The binder, a nanobody, covered a largely helical surface of a DUF2240 family protein from a Candidatus Bathyarchaeota archaeon, where hydrophobic side chains lay among charged ones. All structures and effects on binding were estimates from structure prediction, and none was measured.

Target sequence: MTDISKFNDKELAFLRIICSSEHKHISQDVVREKLVEAEIIDPDEFKDLKKGLLYSGVIGIVYGNITLEKEEISDLLTI

Starting nanobody: QVQLQESGGGLVQPGGSLRLSCAASGTKYIIVFMGWYRQAPGKERELVASILLRSGMKYAESVEGRFTISRDNVKNTLYLQMNSLKPEDTAMYYCRDPIFGSWGQGTQVTVSS

Structure prediction before any mutation:
Amino acid sequence: MTDISKFNDKELAFLRIICSSEHKHISQDVVREKLVEAEIIDPDEFKDLKKGLLYSGVIGIVYGNITLEKEEISDLLTI
Amino acid sequence: QVQLQESGGGLVQPGGSLRLSCAASGTKYIIVFMGWYRQAPGKERELVASILLRSGMKYAESVEGRFTISRDNVKNTLYLQMNSLKPEDTAMYYCRDPIFGSWGQGTQVTVSS
Repeated sequence: MTDISKFNDKELAFLRIICSSEHKHISQDVVREKLVEAEIIDPDEFKDLKKGLLYSGVIGIVYGNITLEKEEISDLLTI
Repeated sequence: QVQLQESGGGLVQPGGSLRLSCAASGTKYIIVFMGWYRQAPGKERELVASILLRSGMKYAESVEGRFTISRDNVKNTLYLQMNSLKPEDTAMYYCRDPIFGSWGQGTQVTVSS
């Protein structure tokens, strides 16, 4: 059963930001800023966090915006 | 929009304790990150403590060892246990999902002898 345990808390925070954004598209700079400002990550952690989600096909990047590539993630994060 | 309601503030003597609560509503998604912030008169808001869903607690240096953040994921409620309170802890305290939350009214904590 797919559940949130497949993701660590930092990945869940990342994905939660994408899922709640308008049309599930958001600037990667904005995602980084939100995660760093909230002290969820250090600035140097963003690249690897993003890369992991890109590699697994969970997210994509289009013109500097992060997109959600697996719609089931949205349902997984729904209460 | 995430809606957050702070409560539990009050007036206490130095060395006293308070427990703040923050109830979250108004979203269909789980809230992964929540934090407590405070703002004293004439100062900028500062992060006091934060917690991720399962782990990843952080504390401001000035409160470490005295404050404990926790959450009840079933109730979508965040808590801040404040012990050994000092006059410098006097501030308006806010809880926030920094991703989607606007600043609410806050709850006042006043520590004075």

Residues were numbered sequentially along each chain, not by an antibody scheme. In the starting model, binder CDR1 lay along target Arg16, Cys19 and Leu77, CDR2 faced Asp9, and CDR3 reached Arg16, Ile17 and Ser20. Each round mutated the parent sequence, the best nanobody up to that point.

## Round 1: p.Phe100Ile

Binder Phe100, in CDR3, rested against target Arg16, Ile17 and Ser20. When p.Phe100Ile was introduced, predicted binding weakened. The variant could not be placed reliably, suggesting that a smaller, branched side chain was a poor substitute for the flat ring.

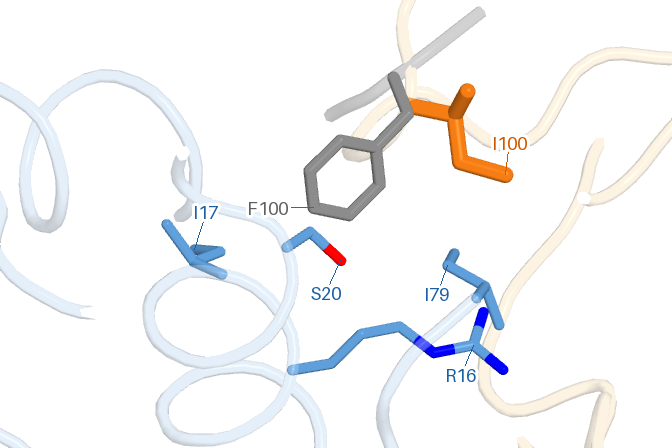
The p.Phe100Ile site with target Arg16, Ile17 and Ser20, showing the old side chain in gray, the new in orange and target residues in blue. These views use one predicted model apiece and draw its polar contacts as dashes; the discussion ignores those that don't recur across predictions.

## Round 2: p.Asp97Trp

Binder Asp97, also in CDR3, formed a salt bridge with target Arg16. With p.Asp97Trp, the complex was expected to be less stable. No dependable binding mode emerged, plausibly because tryptophan removed the complementary charge while adding bulk.

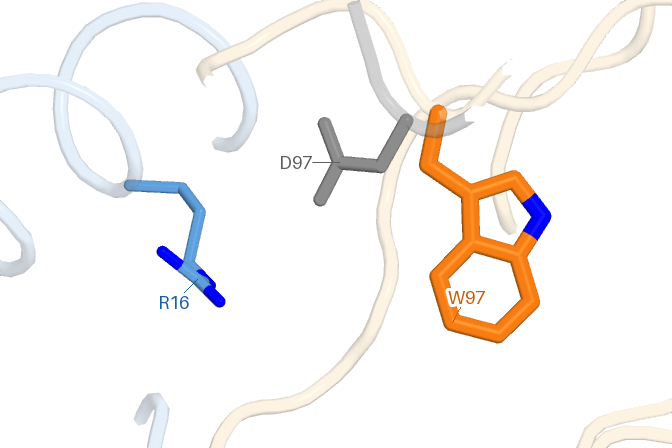
The p.Asp97Trp site with target Arg16.

## Round 3: p.Tyr29Phe

Binder Tyr29, in CDR1, touched target Arg16, Cys19 and Leu77 and hydrogen-bonded to Ser74 and the Cys19 backbone. If p.Tyr29Phe was made, predicted binding was comparable, and the parent was retained. Phenylalanine lost the hydrogen bonds but kept the packing and added target Ser20, while binder Leu52 left target Ile40. In this background, the ring apparently sufficed.

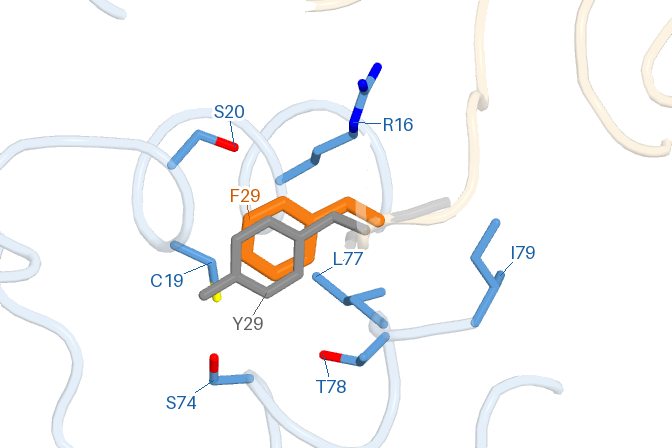
The p.Tyr29Phe site with target Arg16, Cys19, Ser20, Ser74 and Leu77.

## Round 4: p.Tyr29Arg

Next, p.Tyr29Arg replaced the same binder tyrosine beside target Arg16, Cys19 and Leu77. The result was a looser predicted binder than the parent. Its position was uncertain; a flexible cation probably suited neither the hydrophobic patch nor the neighbouring target arginine.

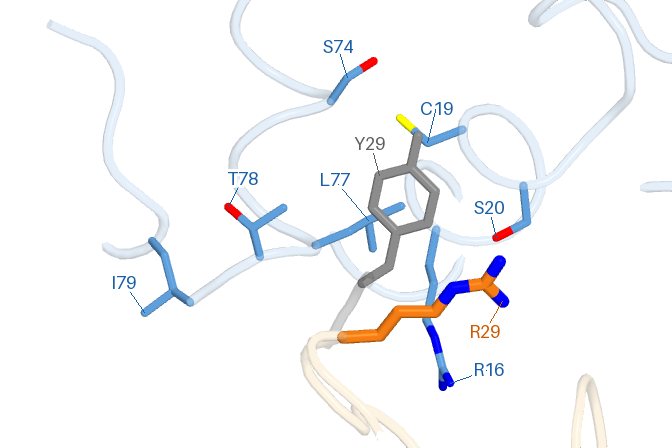
The p.Tyr29Arg site with target Arg16, Cys19 and Leu77.

## Round 5: p.Tyr29Ala

The mutation p.Tyr29Ala removed the binder's ring from target Cys19 and Leu77 and its hydroxyl from Ser74. When it was introduced, modelled binding weakened. No convincing complex formed, presumably because a methyl group could not fill the ring's space.

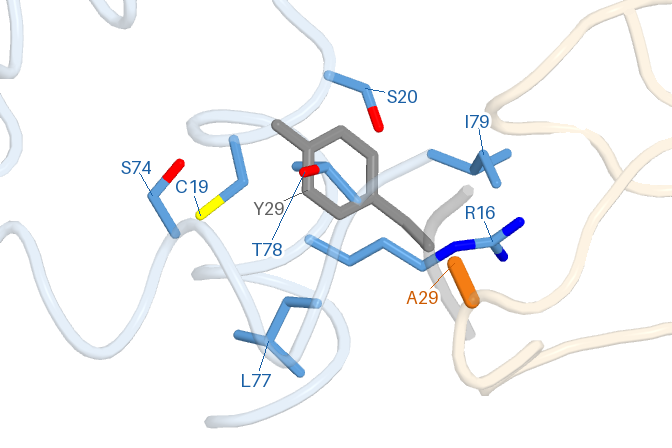
The p.Tyr29Ala site with target Cys19, Ser74 and Leu77.

## Round 6: p.Arg54Leu

Binder Arg54, in CDR2, lay against target Asp9, made a salt bridge and a backbone hydrogen bond with it, and also bonded to the Phe7 backbone. With p.Arg54Leu, the predicted complex was far more stable, and the variant became the parent.

Leucine kept the backbone bond and nestled against target Asn8, Asp9 and Leu12. Binder Ile31 gained contact with target Arg16, Val32 reached Asp9, and Ser55 added a hydrogen bond to Asp9. Binder Tyr29, Phe33 and Leu52 lost target Arg16, Ala38 and Ile40, respectively. Hydrophobic contact and the resettled loops seemingly outweighed the salt bridge, a bond often worth little when exposed to water.

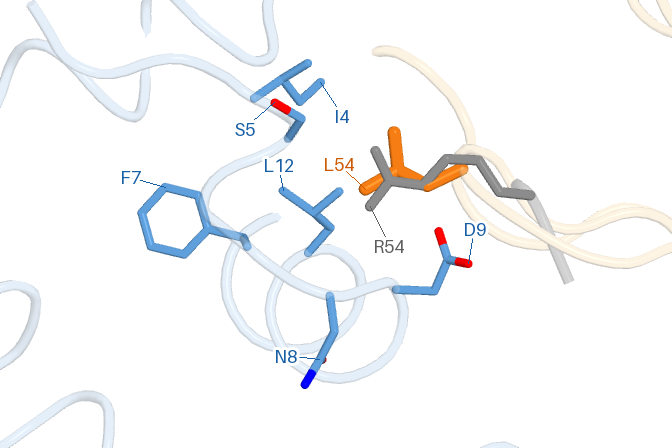
The p.Arg54Leu site with target Phe7, Asn8, Asp9 and Leu12.

## Round 7: p.Tyr29Ile

Binder Tyr29 now touched target Cys19, Ser20 and Leu77, with its hydrogen bonds intact. If p.Tyr29Ile was made, binding was expected to be much poorer. Isoleucine reached only target Arg16, and binder Val32 lost target Asp9. Hydrophobicity without the ring's reach seemed insufficient.

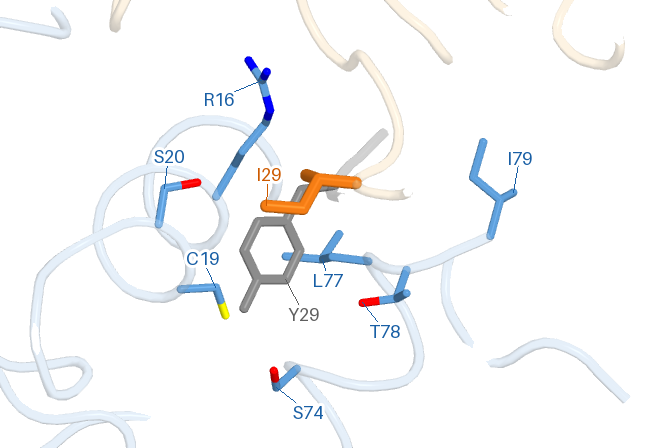
The p.Tyr29Ile site with target Arg16, Cys19, Ser20 and Leu77.

## Round 8: p.Tyr29Ser and p.Ile99Leu

Here p.Tyr29Ser altered the binder residue facing target Cys19 and Leu77, while p.Ile99Leu altered a CDR3 residue touching target Ile17, Lys34 and Ile40. The pair gave a far looser predicted binder, with no trustworthy placement. Losing the ring could have explained this, as in earlier rounds, but the two effects were not separated.

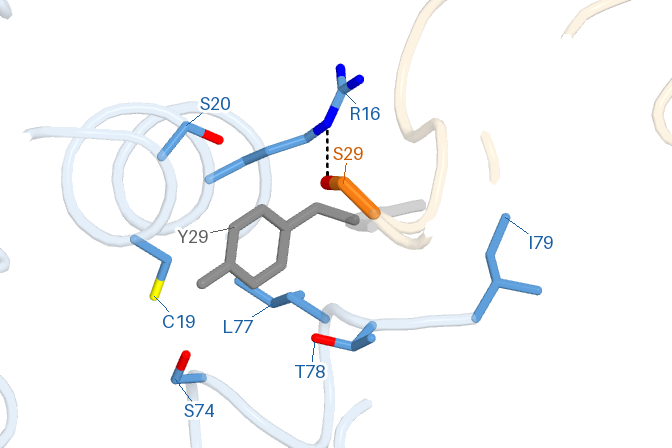
The p.Tyr29Ser site with target Cys19, Ser74 and Leu77.

## Round 9: p.Leu52Asp

Binder Leu52, in CDR2, leaned on target Asp9. When p.Leu52Asp was introduced, predicted binding improved, and the mutation was carried forward. The new carboxylate sat near the like charge of target Asp9, and binder Ile99 gained target Ala13. Repulsion would ordinarily be unfavourable, so the contacts did not readily explain the gain.

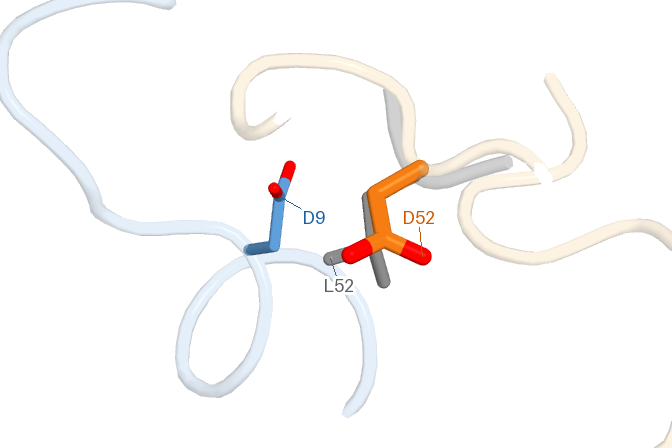
The p.Leu52Asp site with target Asp9.

## Round 10: p.Leu54Met and p.Asp97Gly

Binder Leu54 contacted target Asp9 and Leu12, and binder Asp97 paired with target Arg16. With p.Leu54Met and p.Asp97Gly together, the modelled complex was far less stable. The nanobody bound differently: its Met54 met target Ile17, Ser20, Ile26 and Lys34, and its Gly97 made no lasting contact. Losing the salt bridge may have freed it, although neither mutation was tested alone.

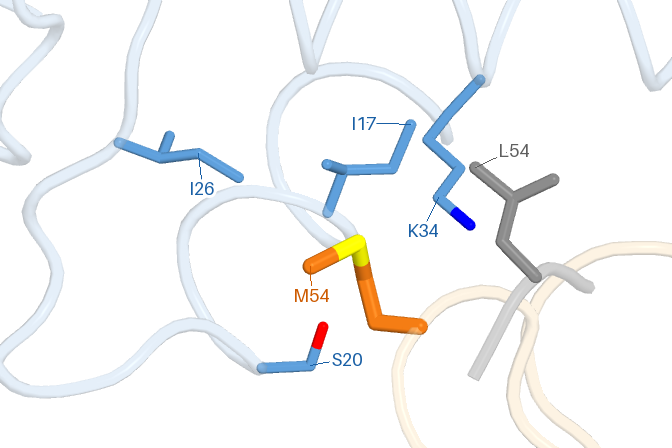
The p.Leu54Met site with target Ile17, Ser20, Ile26 and Lys34, with the old binder laid onto the new pose.

## Round 11: p.Val32Ile and p.Met57Thr

Binder Val32, in CDR1, touched target Asp9, Leu12 and Ala13, whereas Met57, in CDR2, had no persistent partner. If p.Val32Ile and p.Met57Thr were made, predicted binding was better, and both entered the parent. Ile32 kept valine's contacts and added target Arg16; Thr57 remained uninvolved. Fuller packing against the helix was a plausible cause, but neither mutation could be credited individually.

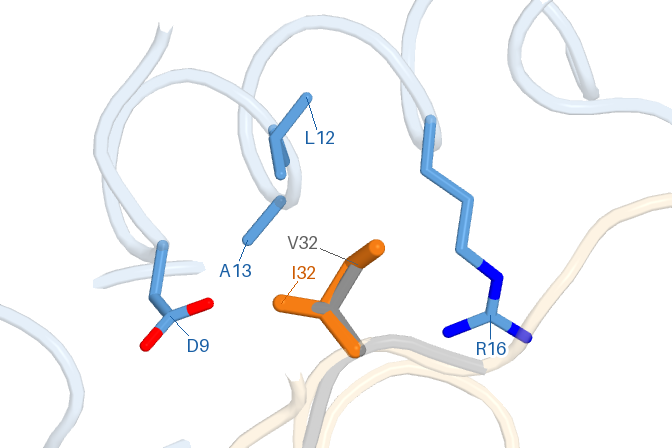
The p.Val32Ile site with target Asp9, Leu12, Ala13 and Arg16.

## Round 12: p.Tyr29Phe

The mutation p.Tyr29Phe was evaluated again, removing the binder hydroxyl that bonded to target Ser74 and the Cys19 backbone. This time it gave a far looser predicted binder, which could not be positioned with confidence. The hydroxyl apparently mattered more in this parent, so the tolerance seen in round 3 had not transferred.

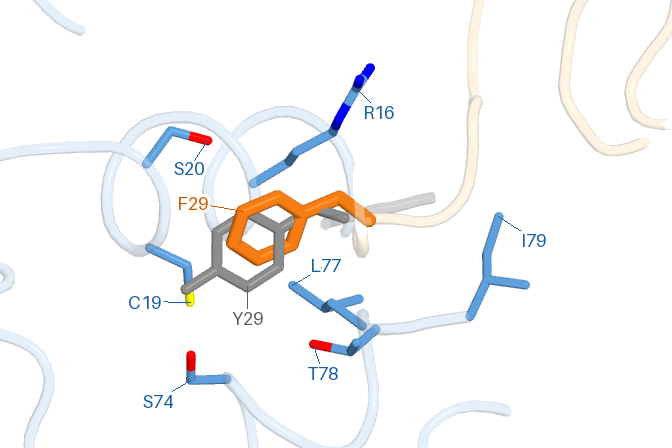
The p.Tyr29Phe site with target Cys19, Ser74 and Leu77.

## Round 13: p.Gly56Thr

Binder Gly56, in CDR2, had no steady contact with the target. When p.Gly56Thr was introduced, predicted binding weakened. Threonine found no partner either, and neighbouring binder Ser55 lost its hydrogen bonds to target Asp9. Glycine may have permitted a loop shape that a branched residue disfavoured.

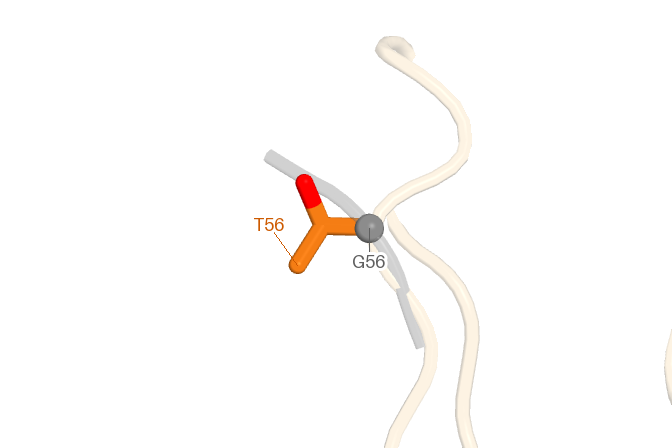
The p.Gly56Thr site, with no target residue close enough to be drawn.

## Round 14: p.Asp52Met and p.Gly56Thr

Binder Asp52 lay near target Asp9, while Gly56 made no contact. With both p.Asp52Met and p.Gly56Thr, the complex was expected to be far less stable.

Met52 touched target Asp9 and Ile40, and Thr56 and the binder's Leu53 backbone hydrogen-bonded to Asp9. In CDR1, Tyr29 and Ile30 gained target Arg16, but Tyr29 lost Ser20 and its Ser74 bond, and Ile30 lost Ile79. The new contacts perhaps came at the cost of shifting CDR1.

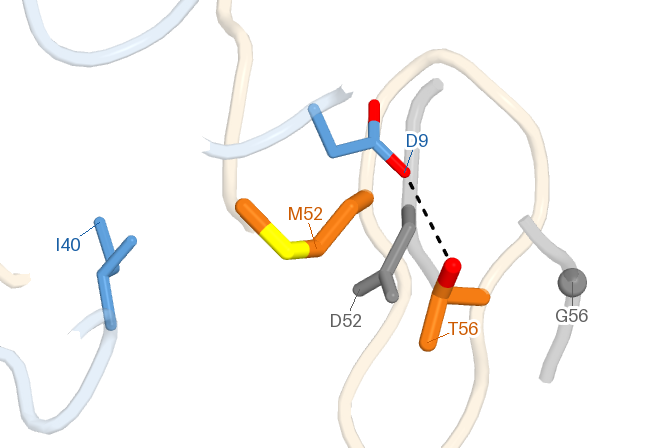
The p.Asp52Met and p.Gly56Thr sites with target Asp9 and Ile40.

## Round 15: p.Asp52Met

This round changed only binder Asp52, beside target Asp9. If p.Asp52Met was made alone, predicted binding was much poorer. Methionine again touched target Asp9 and Ile40, while binder Phe33 lost Asp9. This mutation therefore sufficed for a large loss without Thr56, for reasons the contacts left unclear.

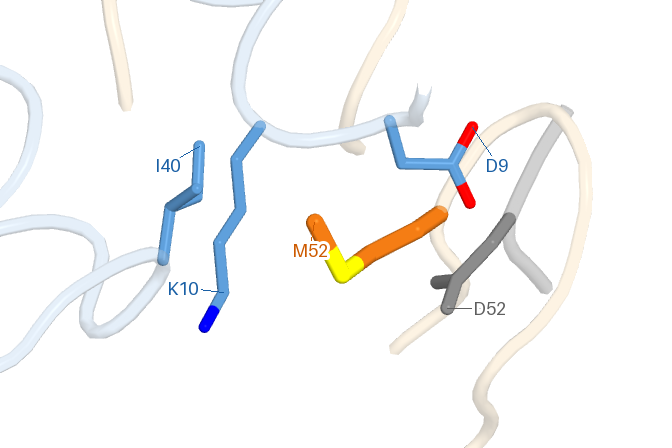
The p.Asp52Met site with target Asp9, Lys10 and Ile40.

## Round 16: p.Asp97Asn

The mutation p.Asp97Asn neutralised the binder's salt-bridge partner for target Arg16. The resulting nanobody was predicted to bind far more loosely, and no reliable arrangement was found. Because asparagine is nearly the same size as aspartate, the charge itself was probably what mattered.

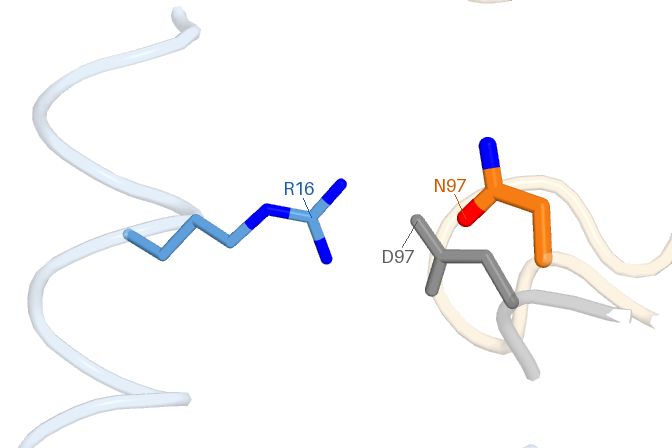
The p.Asp97Asn site with target Arg16, with the variant laid onto the earlier design's pose.

## Round 17: p.Asp52Leu

The mutation p.Asp52Leu restored the binder's original leucine in place of the carboxylate near target Asp9. When it was introduced, predicted binding weakened greatly. Leucine touched target Asp9, and the backbone of binder Ile30 bonded to target Arg16. Aspartate thus outperformed both hydrophobic residues, possibly through loop shape or solvation, which the contacts could not establish.

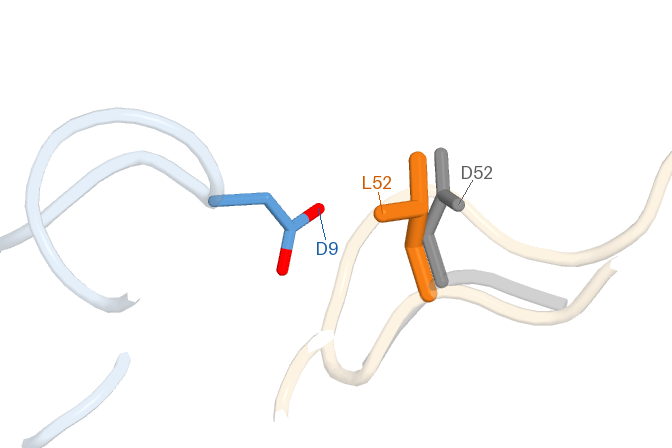
The p.Asp52Leu site with target Asp9.

## What the predictions favoured

The best design came from round 11 and carried p.Val32Ile, p.Leu52Asp, p.Arg54Leu and p.Met57Thr. Its interface was modelled with confidence, and its predicted binding far exceeded that of the start.

Final nanobody: QVQLQESGGGLVQPGGSLRLSCAASGTKYIIIFMGWYRQAPGKERELVASIDLLSGTKYAESVEGRFTISRDNVKNTLYLQMNSLKPEDTAMYYCRDPIFGSWGQGTQVTVSS

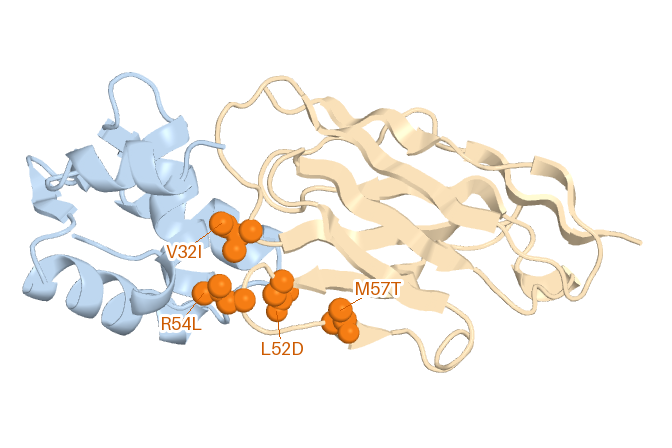
The final complex, with the target in pale blue, the binder in pale orange and side chains differing from the start as orange spheres.

Around target Arg16, the predictions favoured a negative charge at binder position 97 and phenylalanine over isoleucine at 100. Against target Cys19, Ser74 and Leu77, they favoured tyrosine at 29, supplying both ring and hydroxyl. Binder Ile30 and Ile99 provided further hydrophobic contact, though neither was varied alone.

Near target Asp9 and Leu12, they favoured leucine over arginine at binder position 54, aspartate at 52 despite its charge, and glycine at 56 beside the hydrogen-bonding Ser55. Isoleucine at 32 was supported only together with threonine at 57. The changes to avoid were loss of the ring at 29, loss of the charge at 97, threonine at 56, and leucine or methionine at 52.